Let's start with a nanobody and see how it sits on its target, the peptidoglycan-associated lipoprotein Pal from Acidithiobacillus.

The target: MPQNLRVHFAFNSGAMDAQAQQIATQNAQFMVAHPHVQVRLEGNTDDRGTQEYNLALGEQRAETVKQFLQSQGVSAARISTVSFGKDNPLCTTNDSACWARNRRVDFVYSGGYNG

The starting design: QVQLQESGGGLVQAGGSLRLSCAASGRTSSILISGWFRKAPGKEREFVAAIVMATDRTYYADSVKGRFAFSRDNAKNTVYLQMNSLKPEDTAVYYCVALAAPDPDSGDTESTQYWGQGTQVTVSS

Predicted structure:
């Protein structure tokens, strides 16, 4: 399992920067090497704006990561997405450092064990 | 860059319907989310509805759920907001907004928001 299961986004951004692409590449390589593993991509935002808008933004972030994993050879059937909008924060302080931590997609793995 | 042009606003009696349109031009393939916000006098700007272009999933403010419906015509690069069962409280300037991926030729890694000029919706009782 990769050591980094999280990519971050700039404010109101649905696009991955180079660091996010590097982390996502490492996760794609893990999934290619372990064909029974599935991932749920969990999209998240900071707490500015309404939850409804942030649900849309979180979904777009997760979808961007999913499309990148597919471009690296991971089957769409192995990737699910969910958006939490702003309702699953890592921190709640009203500052730029906390906002940056919350603007993220988390990789949540399952599978790889068959009884 | 993306340009957005709203149309379809106007005056309507309570209980009536209007359909807003937002035509996009420019780098339209870069649009990730299309949406609508509204601003009424004395109130802060309020989210109304959004569509995630990659999935066609729509999101609505609680105040408009069941009355407003988002749709799109990809061939025309146009999104629509069908507004039914209108109430005086829906009176506002409605703005089309698009969240677009950054231009790969710029030094900026942030997505950019584009806004239309707004279209007035007035609901009389």
């Amino acid at each position: 399992m990769p050591q980094n299961l999280r990519v971050h986004f700039a404010f109101n951004s649905g696009a991955m920067d180079a660091q996010a692409q590097q982390i996502a590449t490492q996760n794609a390589q893990f999934m290619v090497a372990h064909p029974h593993v599935q991932v749920r991509l969990e999209g998240n935002t900071d707490d500015r704006g309404t939850q409804e808008y942030n649900l849309a933004l979180g979904e777009q972030r997760a979808e961007t990561v999913k499309q990148f994993l597919q471009s690296q050879g991971v089957s769409a059937a192995r990737i699910s997405t969910v958006s939490f909008g702003k309702d699953n924060p890592l921190c709640t302080t009203n500052d730029s450092a906390c906002w940056a931590r919350n603007r993220r997609v988390d990789f949540v793995y399952s599978g790889g064990y068959n009884g | 860059q993306v340009q957005l042009q709203e149309s379809g606003g106007g005056l309507v009696q309570a209980g009536g319907s209007l359909r807003l349109s937002c035509a996009a031009s420019g780098r339209t393939s870069s649009i990730l989310i299309s949406g609508w916000f509204r601003k009424a006098p004395g109130k802060e700007r309020e989210f109304v509805a959004a569509i995630v272009m990659a999935t066609d999933r729509t999101y609505y403010a609680d105040s408009v759920k069941g009355r407003f419906a988002f749709s799109r015509d990809n061939a025309k690069n146009t999104v629509y907001l069908q507004m039914n069962s209108l109430k005086p409280e829906d009176t506002a300037v409605y703005y089309c907004v698009a969240l677009a991926a950054p231009d790969p030729d710029s030094g900026d890694t942030e997505s950019t928001q584009y806004w239309g000029q707004g279209t007035q919706v007035t609901v009389s009782s």

We number each chain sequentially, without an antibody scheme. All structures and binding outcomes here are computed, and none has been checked by experiment.

The nanobody lies across a helix of Pal. Its framework residues F37 and F47 meet the target's Y53, while L32 and I33 in CDR1 rest against the target's Q60. From CDR2, V52, T55, R57 and Y59 gather around the target's E59. CDR3 reaches over to the Pal loop running from N12 to A15.

We compare each mutant with the reference, meaning the best design so far. Every swap is in the binder.

## Mutant 1

Consider I33W/T55N. Its predicted affinity is lower than the reference's, and it has no reliable pose. I33 packs against Pal's L57 and Q60, where tryptophan may be too bulky. T55 hydrogen-bonds to Pal's E59, and asparagine may not reproduce that geometry. Either swap could be responsible.

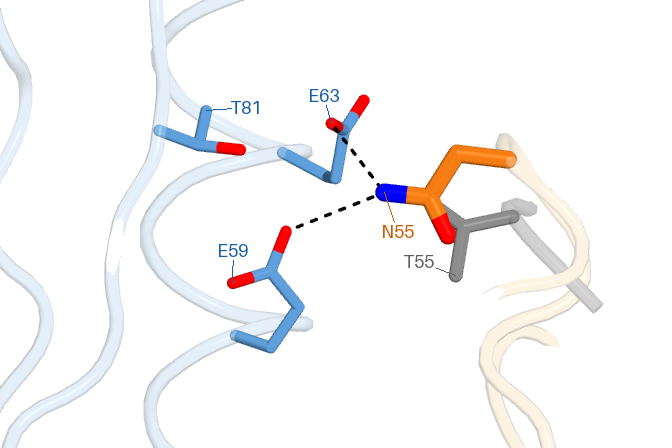
T55N beside Pal's E59 and E63, with the old side chain gray, the new one orange and target residues blue. Throughout, dashed lines are the polar contacts of just the one model drawn; the text goes by what most predictions agree on, which may be fewer bonds.

## Mutant 2

On this prediction, V52Y/A54S/Q113W would weaken binding. The placement is uncertain, so we reason from the old contacts. V52 nestles against Pal's A56, E59 and Q60, perhaps too closely to admit a ring. A54 only grazes the helix, and Q113 hydrogen-bonds to Pal's Y53, a link tryptophan might lose.

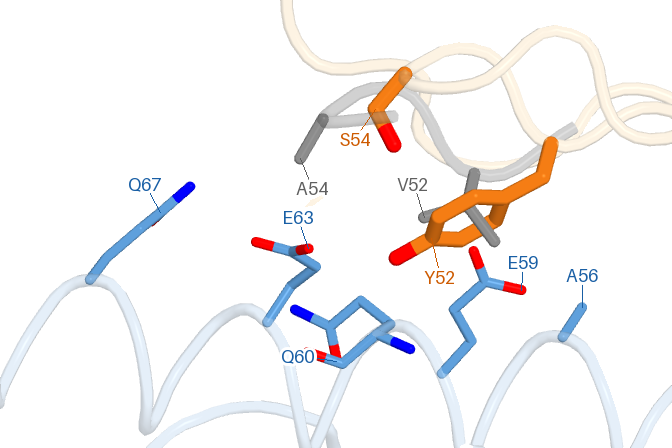
V52Y/A54S with Pal's A56, E59, Q60, E63 and Q67.

## Mutant 3

Carrying L99Y/E110S, the binder is expected to attach less firmly, and no clear binding mode emerges. In CDR3, L99 leans on Pal's N12 and E110 on its A10. Tyrosine might crowd the first spot, or serine fall short of the second.

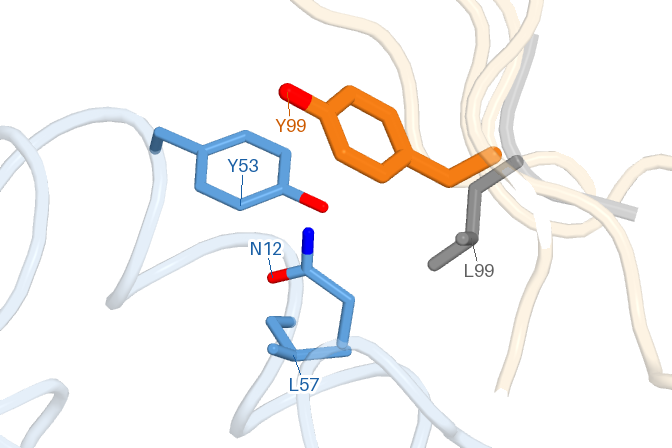
L99Y near Pal's N12, Y53 and L57.

## Mutant 4

Take L32F/Y59L. Modelled affinity drops, and we cannot trust the pose. L32 contacts Pal's G14 and Q60, where a ring needs more room. Y59 lies on Pal's L55 and A56 and hydrogen-bonds to its E59. Leucine can pack, but has no hydroxyl for that bond.

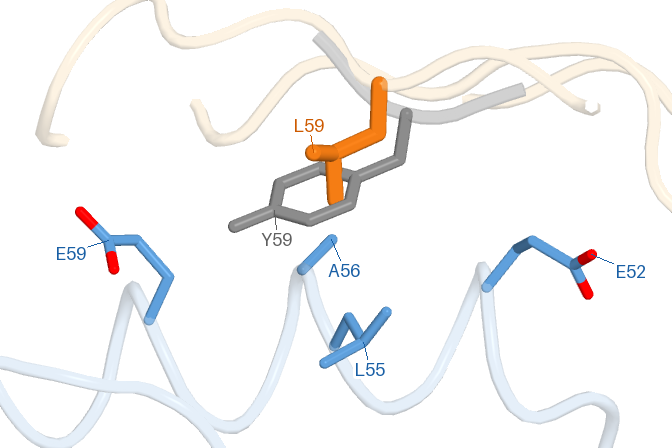
Y59L facing Pal's L55, A56 and E59.

## Mutant 5

L32G/E110S is predicted to make binding much stronger, and becomes the reference. Yet contacts are lost. G32 merely brushes Pal's Q60, and S110 has no lasting partner. The binder's V52 also lets go of Q60, and its S111 loses a hydrogen bond to Pal's G14 backbone.

The contacts don't explain the gain. Perhaps glycine relieves crowding or frees CDR1 to settle, but we cannot separate the two swaps.

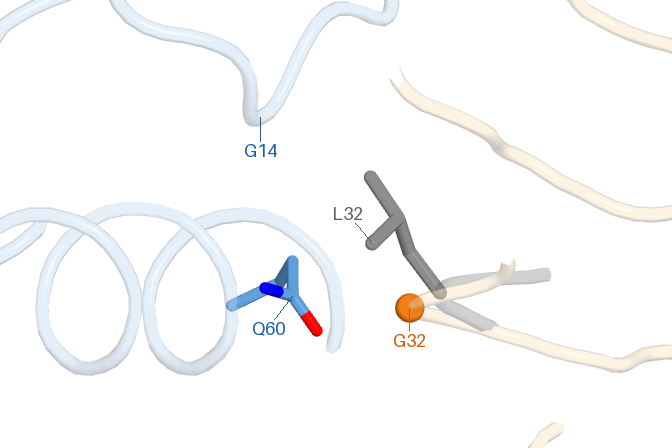
L32G beside Pal's G14 and Q60.

## Mutant 6

With T55I/Y59K/L99V, the binder should hold far less firmly, and the prediction finds no convincing placement. Both hydroxyls that bond to Pal's E59 are gone, and valine shortens the reach toward its N12. Lysine could pair with a glutamate, but cannot supply tyrosine's flat packing surface.

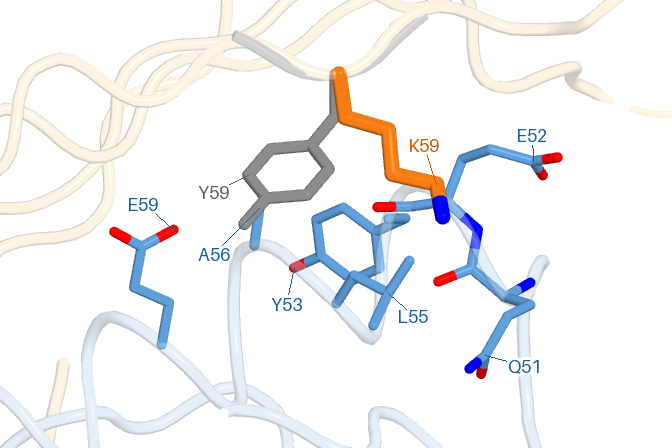
Y59K laid onto the earlier design's pose, near Pal's E52, L55, A56 and E59.

## Mutant 7

Consider I33Q/R57F/Y59V. Predicted affinity falls sharply, with the pose unresolved. Glutamine puts a polar group where I33 packs on Pal's A56, L57 and Q60. The other swaps remove R57's salt bridge and Y59's hydrogen bond to Pal's E59, plausibly leaving that charge poorly satisfied.

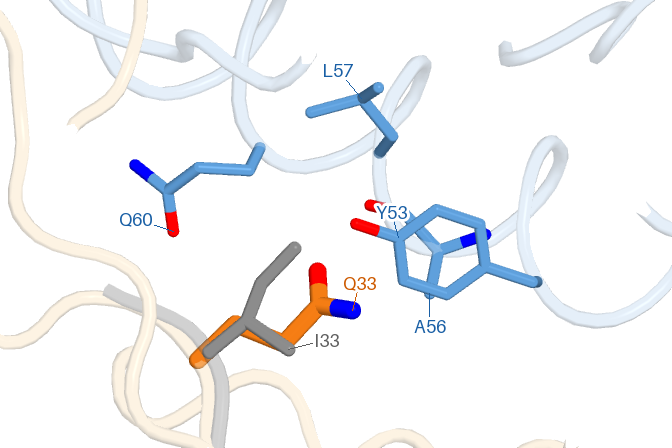
I33Q laid onto the earlier design's pose, with Pal's Y53, A56, L57 and Q60.

## Mutant 8

On this prediction, G32A/T55I/L99S would weaken binding greatly, leaving no dependable pose. Alanine adds a methyl near Pal's Q60, and serine gives up most of the side chain that meets its N12. Isoleucine keeps threonine's branching but cannot hydrogen-bond to Pal's E59. Any of these could contribute.

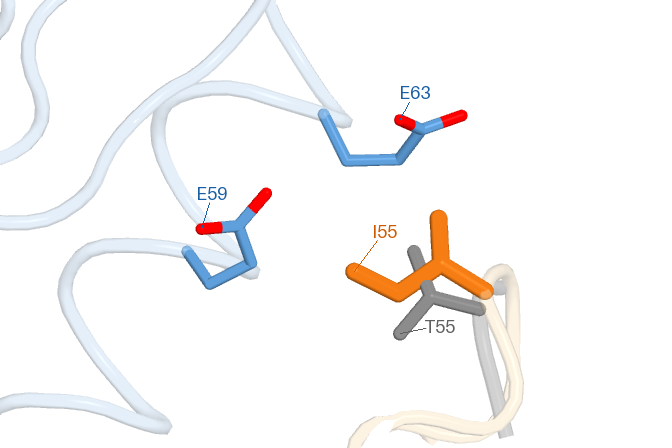
T55I beside Pal's E59 and E63.

## Mutant 9

Carrying Y59F/L99F/A101G, the binder is predicted to attach much less firmly, and its position is in doubt. F59 keeps the ring but lacks the hydroxyl for Pal's E59. We can't blame that alone, because F99 adds bulk at Pal's N12, and G101 may loosen CDR3 where alanine skimmed Pal's A15.

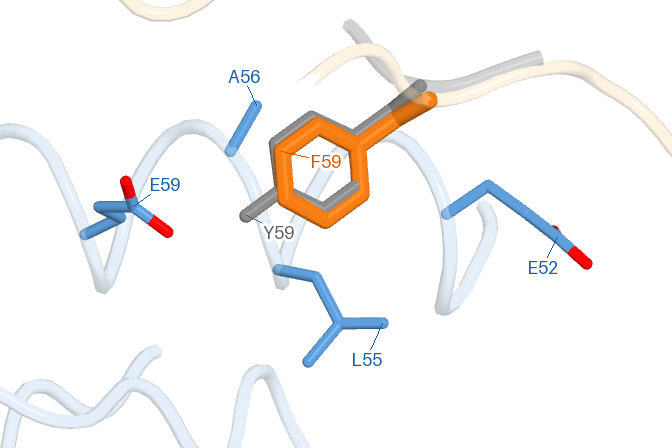
Y59F with Pal's L55, A56 and E59.

## Mutant 10

Now take T109P/Q113D. Computed affinity rises, and this becomes the reference. T109 has no regular partner, whereas proline lightly touches Pal's A15. Q113 by now only grazes Pal's N12 and Y53, and aspartate keeps just the touch on N12. Proline may steady the loop, but such faint contacts tell us little.

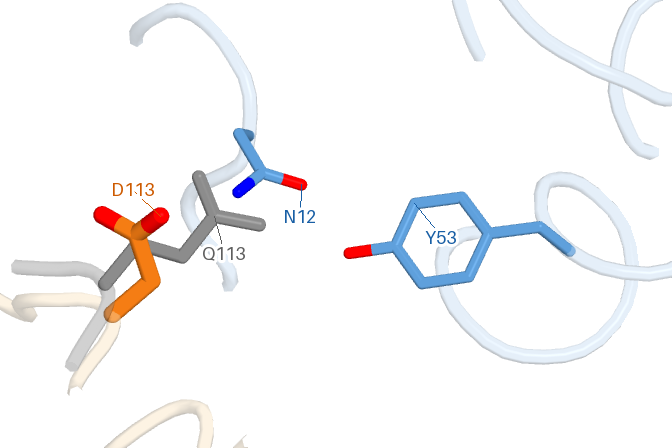
Q113D near Pal's N12 and Y53.

## Mutant 11

P109I/D113Y would, by prediction, make binding much weaker. Yet I109 now packs on Pal's D17, and Y113 packs on its N12 and Y53, hydrogen-bonding to the latter. The binder's S111 even gains a bond to Pal's A15 backbone. These added contacts don't account for the loss; the larger side chains might strain CDR3.

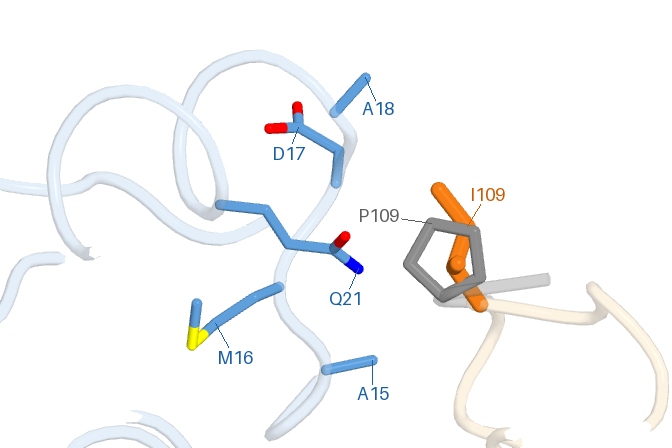
P109I near Pal's A15, M16 and D17.

## Mutant 12

With P109Y/S111T, we expect a far looser hold. Tyrosine only brushes Pal's A15, as proline does. Threonine trades serine's light touches along Pal's N12 to A15 for packing on its S13. The cause is unclear from these contacts, though a change in loop shape is possible.

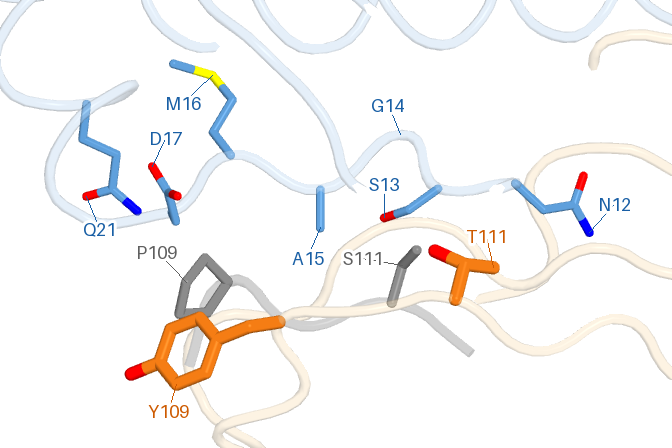
P109Y/S111T along Pal's loop from N12 to D17.

## Mutant 13

Consider V52N/R57Y/Y59V. Predicted affinity is greatly lowered, and no pose is credible. All three original residues contact Pal's E59. Asparagine makes the spot against Pal's A56 polar, tyrosine removes a positive charge, and valine drops both ring and hydroxyl. Together they probably dismantle the CDR2 patch.

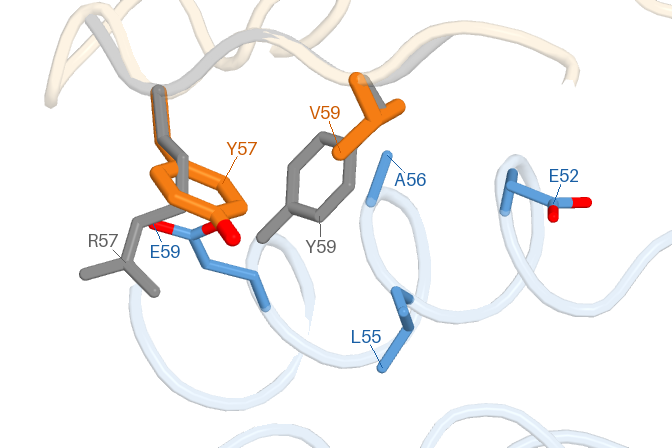
R57Y/Y59V laid onto the earlier design's pose, with Pal's L55, A56 and E59.

## Mutant 14

On this prediction, G32S/P102A would weaken binding considerably. Serine packs on Pal's Q60, which glycine hardly reaches, while alanine loses proline's contact with Pal's A15. The binder's P109 gains a backbone hydrogen bond to Pal's S13. Filling position 32 may be costly, or CDR3 may be rearranging.

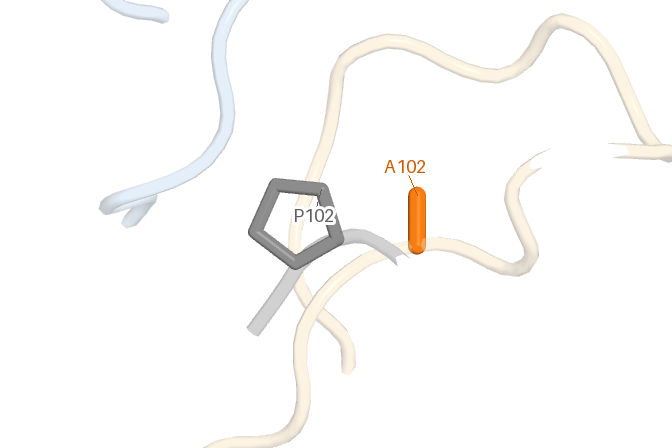
P102A with the old binder laid onto the new pose, and no target residue close enough to draw.

## Mutant 15

Carrying R57Y/P102I, the binder is modelled as attaching much less firmly. Tyrosine still packs on Pal's E59, but cannot complement its charge as arginine can. Isoleucine only skims Pal's A15, where proline packs. The lost charge is a reasonable suspect, although this reference shows no salt bridge there.

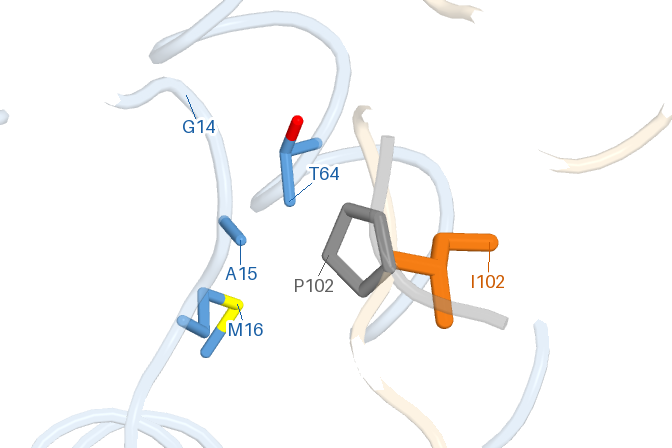
P102I near Pal's G14, A15 and M16.

## Mutant 16

Take I33L/P102Y/P109E. Predicted affinity goes up, giving us a new reference. Leucine keeps isoleucine's packing on Pal's A56 and Q60, while neither Y102 nor E109 holds a steady contact.

The gains appear elsewhere. The binder's A100 backbone hydrogen-bonds to Pal's Q60, and its T112 bonds to Pal's S13 and packs on A15. CDR3 seems to have settled differently, though no single swap can take credit. Evidently neither proline is indispensable.

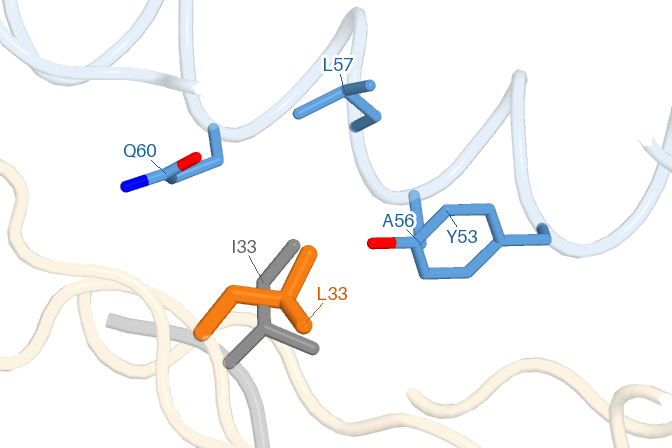
I33L with Pal's Y53, A56, L57 and Q60.

## Mutant 17

L33T/D113E is predicted to make binding weaker. Threonine gains a hydrogen bond to Pal's Q60 but gives up leucine's packing there and on A56. D113 hydrogen-bonds to Pal's N12 in this reference, and the longer glutamate only grazes it. With charge unchanged, lost packing or mismatched reach is the likelier cause.

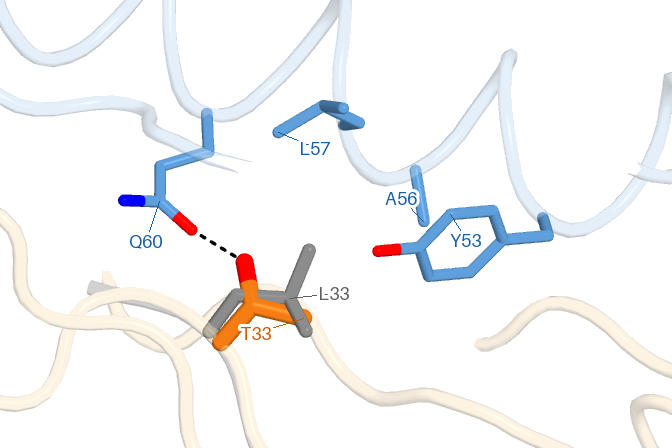
L33T beside Pal's A56 and Q60.

## Mutant 18

With G32V/A54L/A100R, the expected hold is far weaker. Valine packs on Pal's Q60, and leucine meets its E63, as alanine already does. R100 just brushes Pal's A15, and the backbone bond from position 100 to Q60 disappears. Added bulk may be pushing the loops out of place.

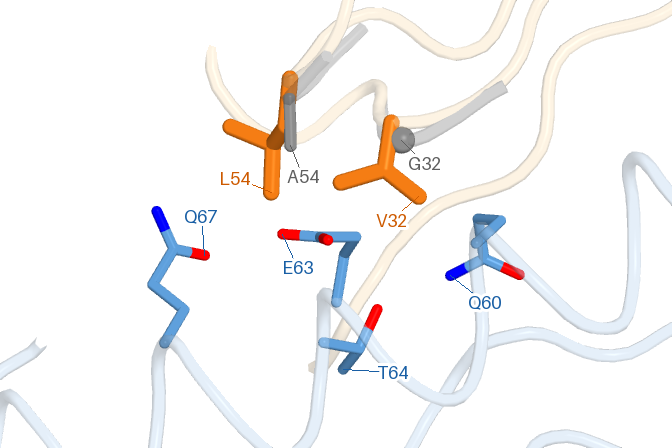
G32V/A54L with Pal's Q60, E63, T64 and Q67.

## What Pal asks of a binder

The best design is mutant 16, which carries L32G/I33L/P102Y/P109E/E110S/Q113D relative to the start. Its predicted binding is far stronger than the starting design's, and its interface is modelled with confidence.

Its sequence: QVQLQESGGGLVQAGGSLRLSCAASGRTSSIGLSGWFRKAPGKEREFVAAIVMATDRTYYADSVKGRFAFSRDNAKNTVYLQMNSLKPEDTAVYYCVALAAYDPDSGDESSTDYWGQGTQVTVSS

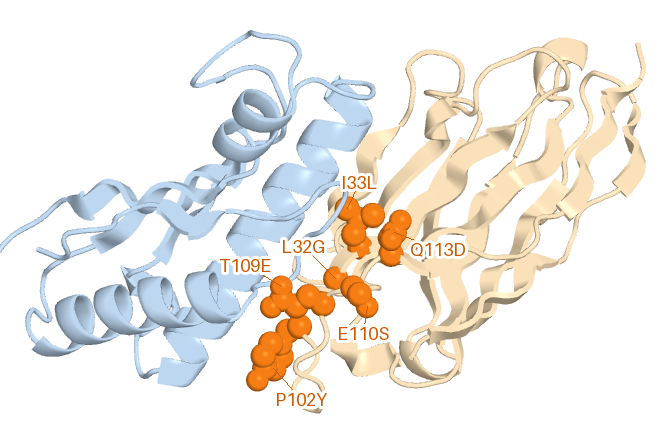
The final complex, with Pal pale blue, the binder pale orange and side chains that differ from the start as orange spheres.

Our swaps always come in groups, so these lessons are inferences. Around Pal's E59, the predictions favor keeping the binder's CDR2 intact: compact, nonpolar V52, hydrogen-bonding T55, positively charged R57, and Y59 with both ring and hydroxyl. Every mutant altering these fares worse. The binder's F37 and F47 cover Pal's Y53 with aromatic rings, though they are never varied.

Near Pal's A56 and Q60, the predictions favor glycine at binder position 32 and a medium aliphatic side chain at 33. Small A100 goes with the backbone bond to Q60. Against Pal's N12, S13 and A15, they favor the binder's L99 for packing, with short, polar T112 and D113 for hydrogen bonds.

What they disfavor is stripping Pal's E59 of its partners, adding bulk at binder position 32, putting a polar or very large residue at 33, and enlarging side chains simply to touch more of the target. On this surface, more contact often comes with weaker predicted binding.